# Mutations in a minibinder against a Bosea cupin

The target was the cupin type-2 domain-containing protein from Bosea.

Target sequence: MQVFDHNTQPLEKWRDGVMTLMRVSATVQSKQLCIFEQFCDPGLGAPMHLHAVEEVLEVFEGTAEIYLRNESMIVTANQSVLIPAGARHGFKNVGTGILRVRATLAAAIFEASYDDRNELSRRYVPEDA

Starting binder: GELTESEEFMIIRLEPYAKSYLAAMAEDEEDFENIEKFVKKNLTKEELEKYYEILEKVKEEMR

Predicted structure:
């Protein structure tokens, strides 16, 4: 049984004002799930993108505006959004404090297609892969 | 035959994409097309060839 203690795990920069914490991925031998959290300053979040797999976005703290296809919703603590595979989505912190979101992807790594080509599209690939 | 660690990881990475593509074919045309665009954009020629091989195997299993 492997136990992952995130208390000793440093946050990593995803982009300016967005810190991340990898919880489970291929880097710890996951085969089917990628789970990470994002800590987003006000006005920041994830620009529009999509995945080739299903995703759940859960809000744990703060207030997000979450875009899915051509719609948006305000999402707050203890609420979740199901993102179908291939569906364009994004979100931003519309509150005044930190936004804490957890993403769960039905894949072993993070891989995305962003509208903005400057974004890093792949994360959590094991070094030997 | 026997698989290398790199080949095993390629299957782990790409099999969910192939399964999601097939599931989306039955549900939503835009999502289905976006997955096709996703794999063509993000995969190398070698990876894309492996993706289509996996896709055919998954189709056979669903018959």
């Amino acid at each position: 049984m492997q136990v992952f203690d995130h208390n000793t795990q440093p946050l990593e920069k995803w982009r300016d004002g967005v810190m991340t914490l990898m919880r489970v991925s291929a880097t710890v031998q996951s085969k089917q799930l990628c789970i990470f959290e994002q800590f987003c300053d006000p006005g920041l979040g994830a620009p529009m993108h999509l995945h080739a797999v299903e995703e759940v976005l859960e809000v744990f703290e703060g207030t997000a505006e979450i875009y899915l296809r051509n719609e948006s919703m305000i999402v707050t603590a203890n609420q979740s959004v199901l993102i179908p595979a291939g569906a364009r989505h994004g979100f931003k912190n519309v509150g005044t404090g930190i936004l804490r979101v957890r993403a769960t992807l039905a894949a072993a790594i993070f891989e995305a297609s962003y509208d903005d080509r400057n974004e890093l599209s792949r994360r959590y690939v094991p070094e030997d892969a | 035959g026997e698989l290398t660690e790199s080949e095993e990881f390629m299957i782990i990475r790409l099999e969910p994409y192939a399964k999601s593509y097939l599931a989306a074919m039955a549900e939503d045309e835009e999502d289905f097309e976006n997955i096709e665009k996703f794999v063509k954009k993000n995969l190398t020629k070698e990876e894309l060839e492996k993706y289509y091989e996996i896709l055919e195997k998954v189709k056979e299993e669903m018959r």

All structures and binding outcomes described here were computed predictions, not measurements.

## p.Phe38Val

Phe38, on the binder's second helix, lay against target residues Leu50, His51, Ala52, Glu111, Ala112 and Ser113. With valine, predicted affinity fell sharply, and the starting binder remained the working design. Val38 reached only Leu50 and Ser113, probably being too small to span the patch.

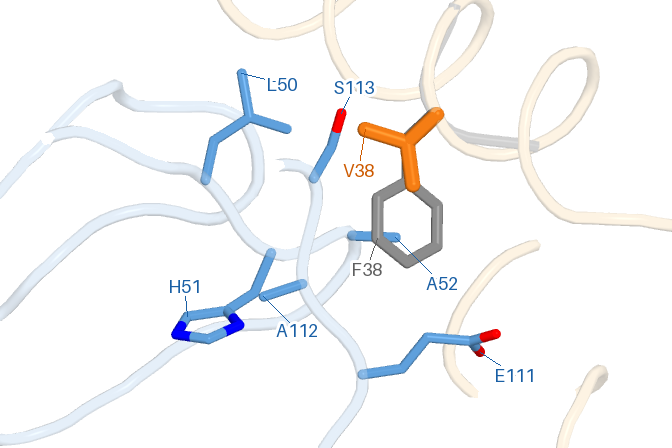
The p.Phe38Val site, with the old side chain gray, the new one orange and target residues, including Leu50 and Ser113, blue. Each close-up shows one of several predicted models, with close polar atoms joined by dashes; the discussion ignores those that don't recur across predictions.

## p.Phe9Met and p.Asp28Ile

In the binder, first-helix Phe9 rested on the target's Ile109, Val125, Pro126 and Ala129, while loop residue Asp28 grazed target Arg69. The double mutant greatly underperformed in silico and was discarded. It could not be placed reliably on the target, and neither mutation could be singled out.

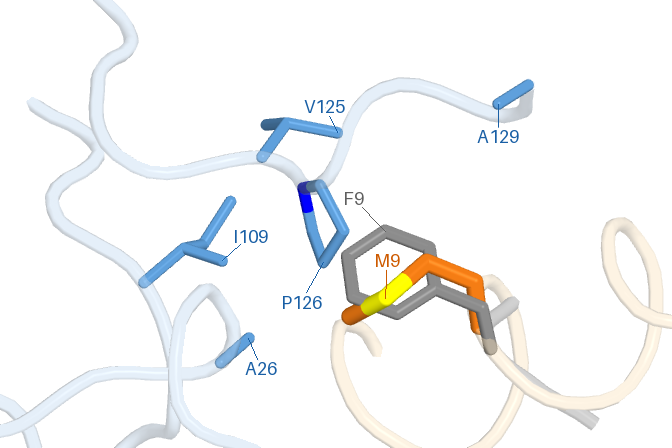
The p.Phe9Met site with target Ile109, Val125 and Pro126.

## p.Phe9His

Histidine alone replaced Phe9 at the same nonpolar patch. Predicted affinity was far lower, so phenylalanine stayed. His9 made no persistent contact, and second-helix contacts also disappeared, suggesting that a smaller, polar ring anchored the binder poorly.

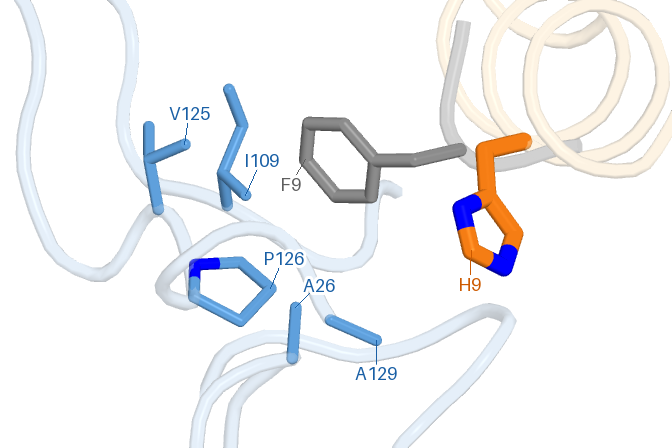
The p.Phe9His mutation beside target Ile109, Val125 and Pro126.

## p.Ser20Ala

The binder's first-helix Ser20 hydrogen-bonded to the backbone of target Ala52. On its replacement by alanine, predicted affinity fell steeply, and serine was retained. No dependable bound arrangement emerged. Because alanine lacks only the hydroxyl, that bond probably helped position the binder.

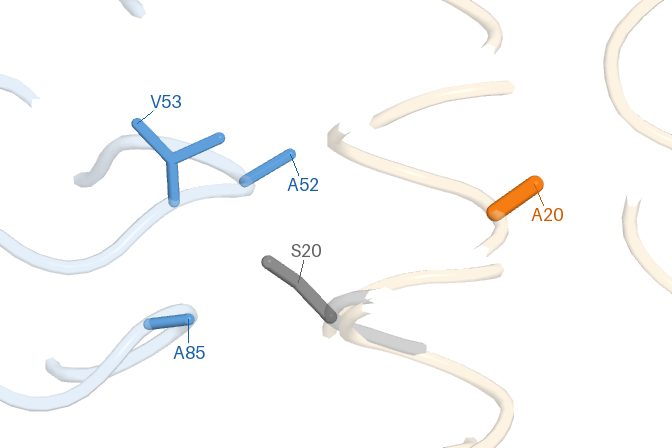
The p.Ser20Ala mutant laid onto the working design's pose, near target Ala52, Val53 and Ala85.

## p.Phe38Tyr

This mutation added a hydroxyl to the binder ring bridging the target's Leu50–Ala52 and Glu111–Ser113 segments. The mutant underperformed heavily in silico and was dropped. Tyr38 hydrogen-bonded to Glu111 but lost Leu50, His51 and Ala112, and binder Lys41 and Asn42 lost hydrogen bonds. Accommodating the hydroxyl may have displaced the ring.

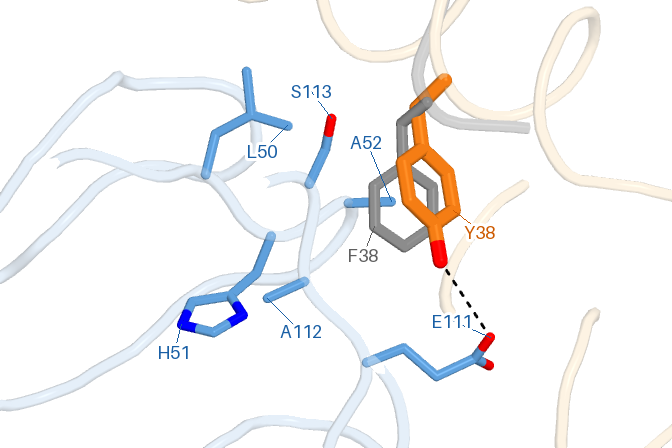
The p.Phe38Tyr site with target Ala52, Glu111 and Ser113.

## p.Asp31Ser and p.Phe38Ile

Alongside Phe38, this mutant altered second-helix Asp31, which formed a salt bridge with target Arg69 and touched Gly86 and Ala87. Predicted affinity was much lower, and neither mutation was kept. Ser31 hydrogen-bonded to Arg69, binder Asp28 took over the salt bridge, and Ile38 met only target Leu50, Ala52 and Ser113. Reduced packing was a plausible cause, though the effects were not separated.

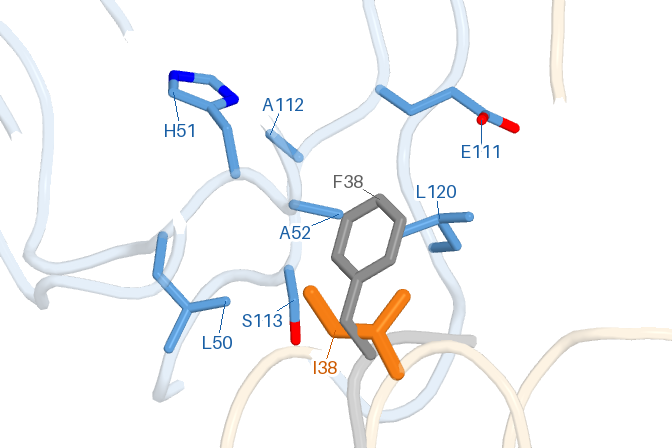
The p.Phe38Ile site with target Leu50, Ala52 and Ser113.

## p.Ser20Gln and p.Asn42Asp

Both binder residues had hydrogen-bonded to the target, Ser20 to Ala52 and second-helix Asn42 to Ala112 and Arg122. Predicted affinity fell, leaving the working design unchanged. Gln20 touched target Val53 and Ala85 and bonded to the Glu54 backbone, while Asp42 bonded to target Ser113 and paired with Arg117. These interactions apparently did not make up for the originals.

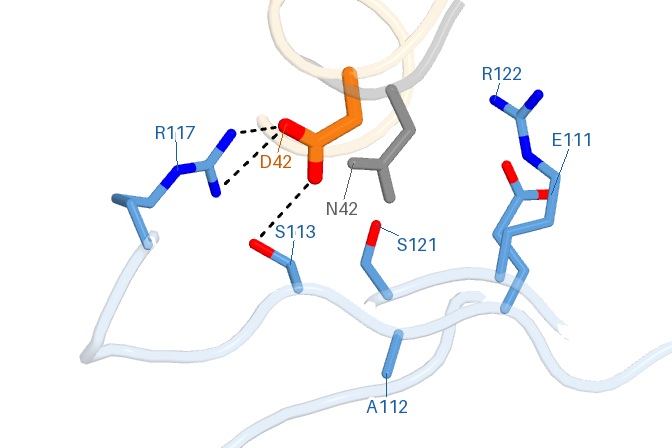
The p.Asn42Asp mutation near target Ala112, Ser113 and Arg117.

## p.Ile35Val

Ile35, on the binder's second helix, fitted against target Ala52, Ala85 and Gly86. Trimmed to valine, it gave far lower predicted affinity, so isoleucine stayed. Val35 lost Gly86, and binder Phe38 and Lys41 also lost contacts, suggesting that one methyl group helped seat the helix.

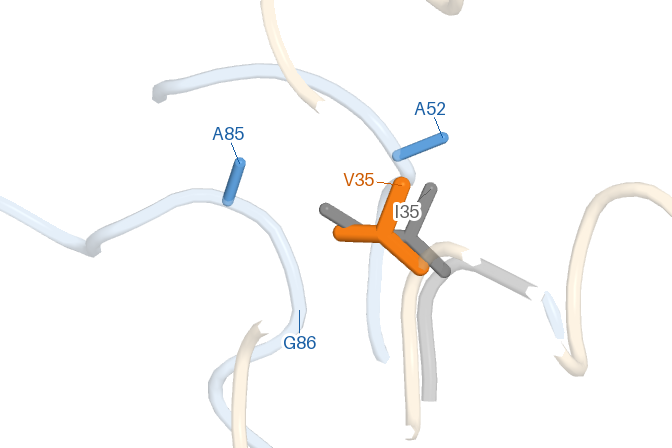
The p.Ile35Val site with target Ala52, Ala85 and Gly86.

## p.Ile12Val

The same shortening was applied to first-helix Ile12, which leaned on target Lys31. Predicted affinity was essentially unchanged, and the mutation was not adopted. Val12 still reached Lys31, so the extra carbon seemed dispensable here.

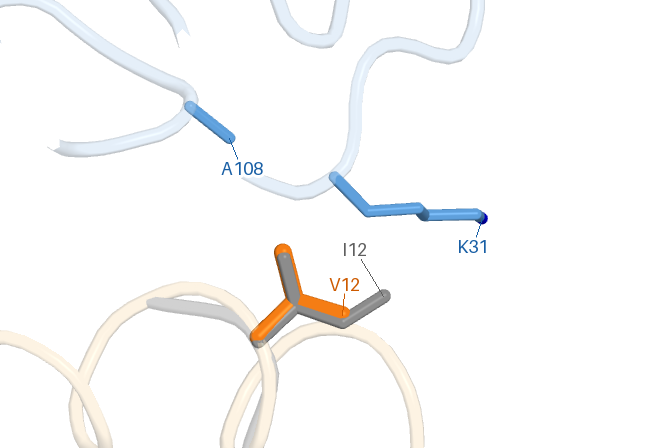
The p.Ile12Val site with target Lys31 and Ala108.

## p.Phe9Val

Valine replaced the binder ring lying on target Ile109, Val125, Pro126 and Ala129. Predicted affinity fell a long way, and the mutant was set aside. Val9 held no lasting contact, implying that nonpolar character without reach was insufficient.

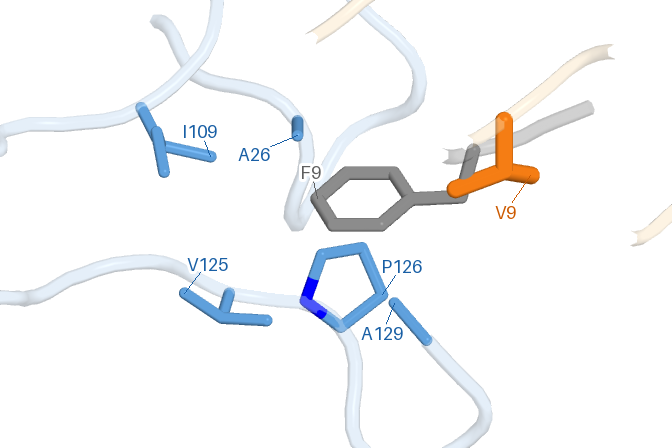
The p.Phe9Val mutation beside target Ile109, Val125 and Pro126.

## p.Ile12Lys and p.Asn34Arg

Binder Ile12 touched target Lys31, while second-helix Asn34 touched target Leu50 and Gly86 and hydrogen-bonded to the latter's backbone. This pair underperformed by a wide margin in silico and was rejected. Lys12 lost steady contact, and Arg34 reached target Arg88 but lacked the backbone bond. That loss, or placing positive charges near positive target residues, could have been responsible.

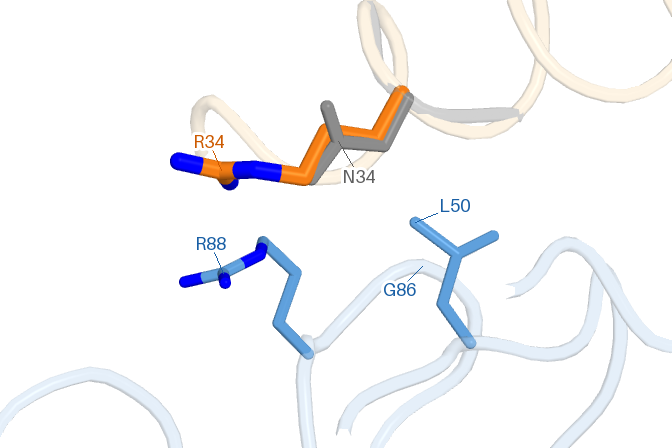
The p.Asn34Arg site with target Leu50, Gly86 and Arg88.

## p.Phe38Pro

Proline took the place of Phe38 between the target's two loop segments. Predicted affinity was far lower, and the working design stood. Pro38 touched just Leu50 and Ser113 of the target, and binder Asp31 and Ile35 lost some packing. Helix distortion may have compounded the loss of the ring.

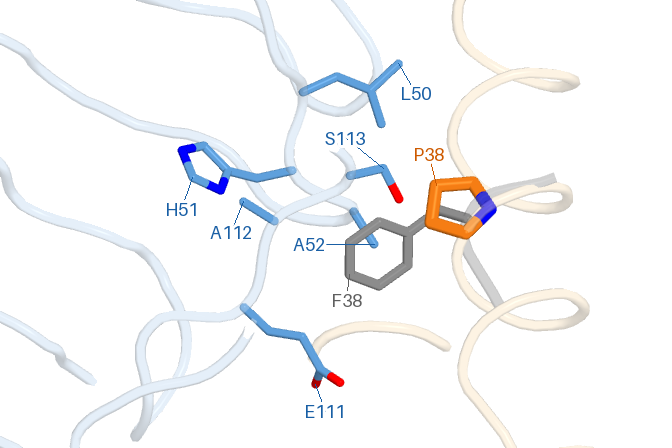
The p.Phe38Pro site with target Leu50, His51 and Ser113.

## p.Phe38Trp

Tryptophan offered a larger ring to the patch covered by Phe38. Predicted affinity fell sharply, so phenylalanine remained. Trp38 missed target His51 and Ala112, and binder Lys41 and Asn42 lost hydrogen bonds. The site appeared to select for shape, since larger and smaller replacements alike fared poorly.

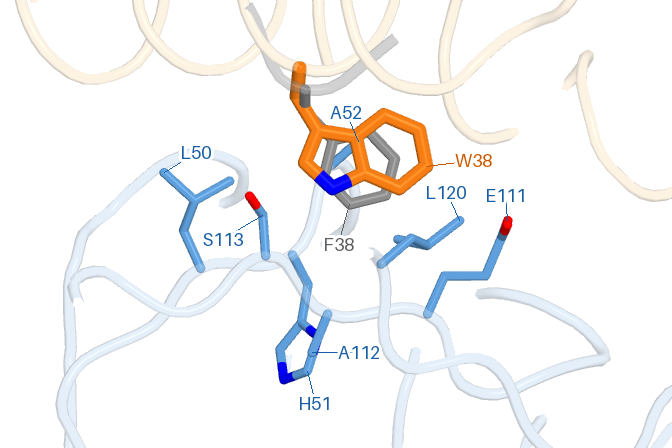
The p.Phe38Trp site with target His51, Glu111 and Ala112.

## p.Lys41Tyr

The binder's second-helix Lys41 hydrogen-bonded to target Ser113 and the Tyr114 backbone. The tyrosine mutant roughly matched the working design in silico and was not taken forward. Tyr41 instead lay against target Arg117 and hydrogen-bonded to it, perhaps offsetting the bonds lost.

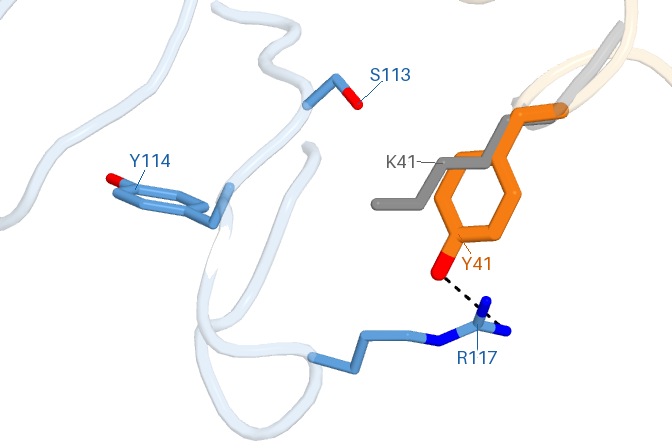
The p.Lys41Tyr site with target Ser113, Tyr114 and Arg117.

## p.Asn34Ile

This mutation removed the amide through which binder Asn34 bonded to the backbone of target Gly86. Predicted affinity was lower, and asparagine was kept. Ile34 still touched target Leu50 and Gly86, but binder Asp31 and Ile35 lost their contacts with that glycine. The hydrogen bond probably held this loop close.

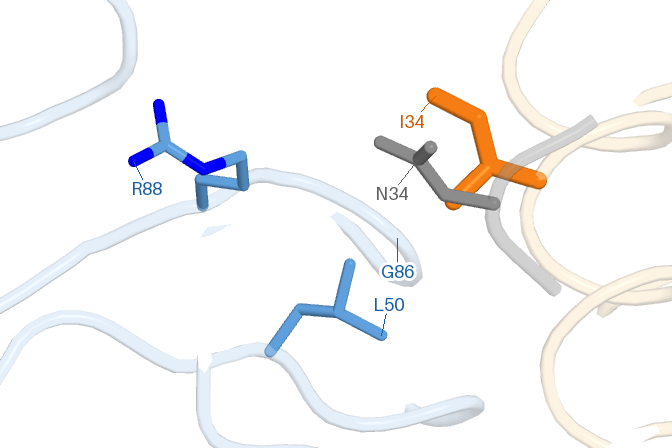
The p.Asn34Ile mutation near target Leu50, Gly86 and Arg88.

## p.Arg13Val

Arg13, on the binder's first helix, touched target Ile109 and formed a salt bridge with Glu111, while lying near the target's like-charged Arg122. With valine, predicted affinity rose, and this mutant became the working design. Val13 kept the Ile109 contact, and the binder's third-helix Glu47 gained a salt bridge with Arg122. Relief of repulsion and the new pairing probably outweighed the lost bridge.

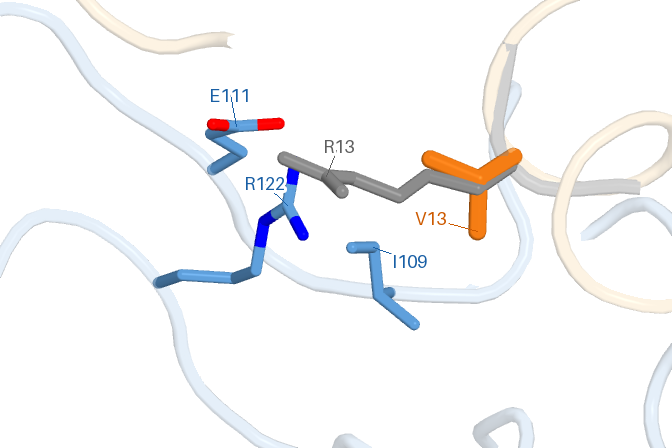
The p.Arg13Val site with target Ile109, Glu111 and Arg122.

## p.Pro16Arg

In the Val13 design, first-helix Pro16 only brushed target Ala52, Val53 and Ala106. The arginine mutant outperformed that design in silico and was carried forward. Arg16 hydrogen-bonded to the Ala106 backbone and rested on target Ala107. Binder Thr4 and Glu5 gained bonds to target Asp128 and Gln29, respectively, although binder Phe9 lost some packing. Both the new bonds and the removal of proline from a helix may have helped.

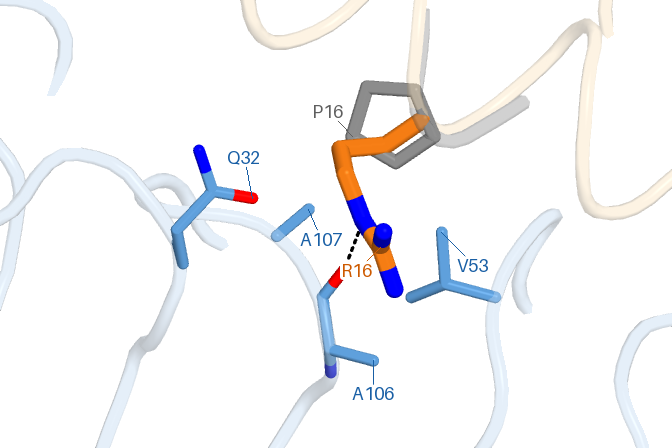
The p.Pro16Arg site with target Val53, Ala106 and Ala107.

## p.Glu5Arg and p.Phe32Ala

The binder's first-helix Glu5 touched target Pro126 and hydrogen-bonded to Gln29 and, through its own backbone, Asp128. Second-helix Phe32 had no stable target contact. Predicted affinity was higher with both mutations, which joined the working design. Arg5 kept the same partners, Ala32 stayed out of contact, and binder Asp28 gained a salt bridge with target Arg69. Contacts at the mutated positions did not explain the gain, and neither could be credited alone.

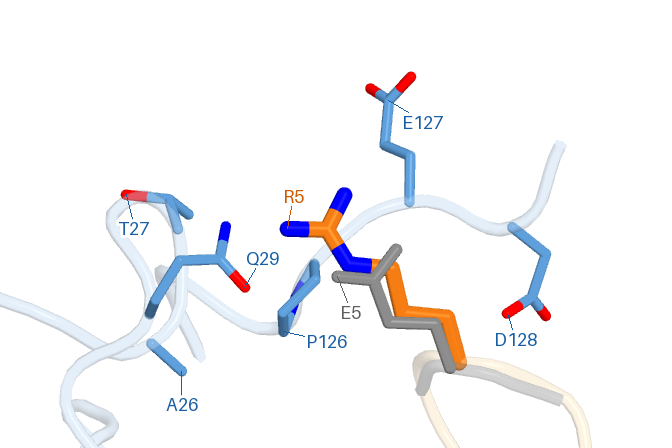
The p.Glu5Arg site with target Gln29, Pro126 and Asp128.

## p.Arg16His

Histidine replaced binder Arg16, which engaged target Ala106 and Ala107. Predicted affinity stayed about level, so arginine remained. His16 preserved the bond to the Ala106 backbone and traded Ala107 for packing and a hydrogen bond with target Gln32. Either hydrogen-bond donor seemed able to serve here.

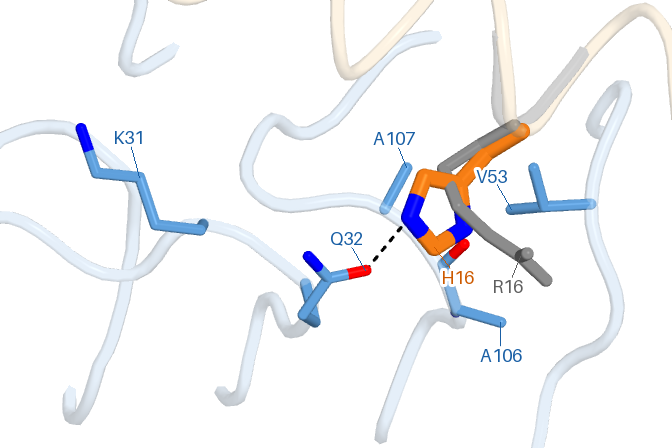
The p.Arg16His site with target Gln32, Ala106 and Ala107.

## The design with p.Glu5Arg, p.Arg13Val, p.Pro16Arg and p.Phe32Ala

The best design carried these four mutations. Its predicted affinity was far higher than the starting binder's, and its interface was modelled with confidence.

Final binder: GELTRSEEFMIIVLERYAKSYLAAMAEDEEDAENIEKFVKKNLTKEELEKYYEILEKVKEEMR

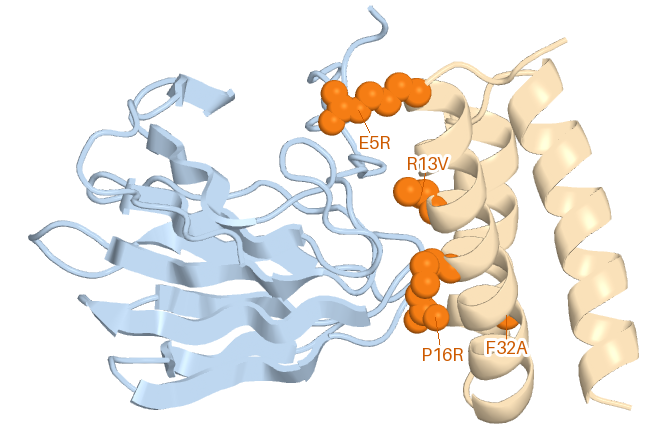
The whole final complex, with the target pale blue, the binder pale orange and side chains that differ from the start as orange spheres.

The predictions favored a binder anchored by closely fitting nonpolar side chains: phenylalanine at 9 and 38, and isoleucine at 35. They also favored side chains that hydrogen-bonded to the target's backbone, namely Ser20, Asn34 and arginine or histidine at 16. At binder position 13, near target Arg122, a small nonpolar valine was preferred to a positive arginine. Position 12 tolerated valine and position 41 tyrosine, while Arg5 and Ala32 were supported only as a pair. The changes to avoid, in these models, were resizing the anchors, making them more polar, or removing the bonds to the target's backbone at Ala52 and Gly86.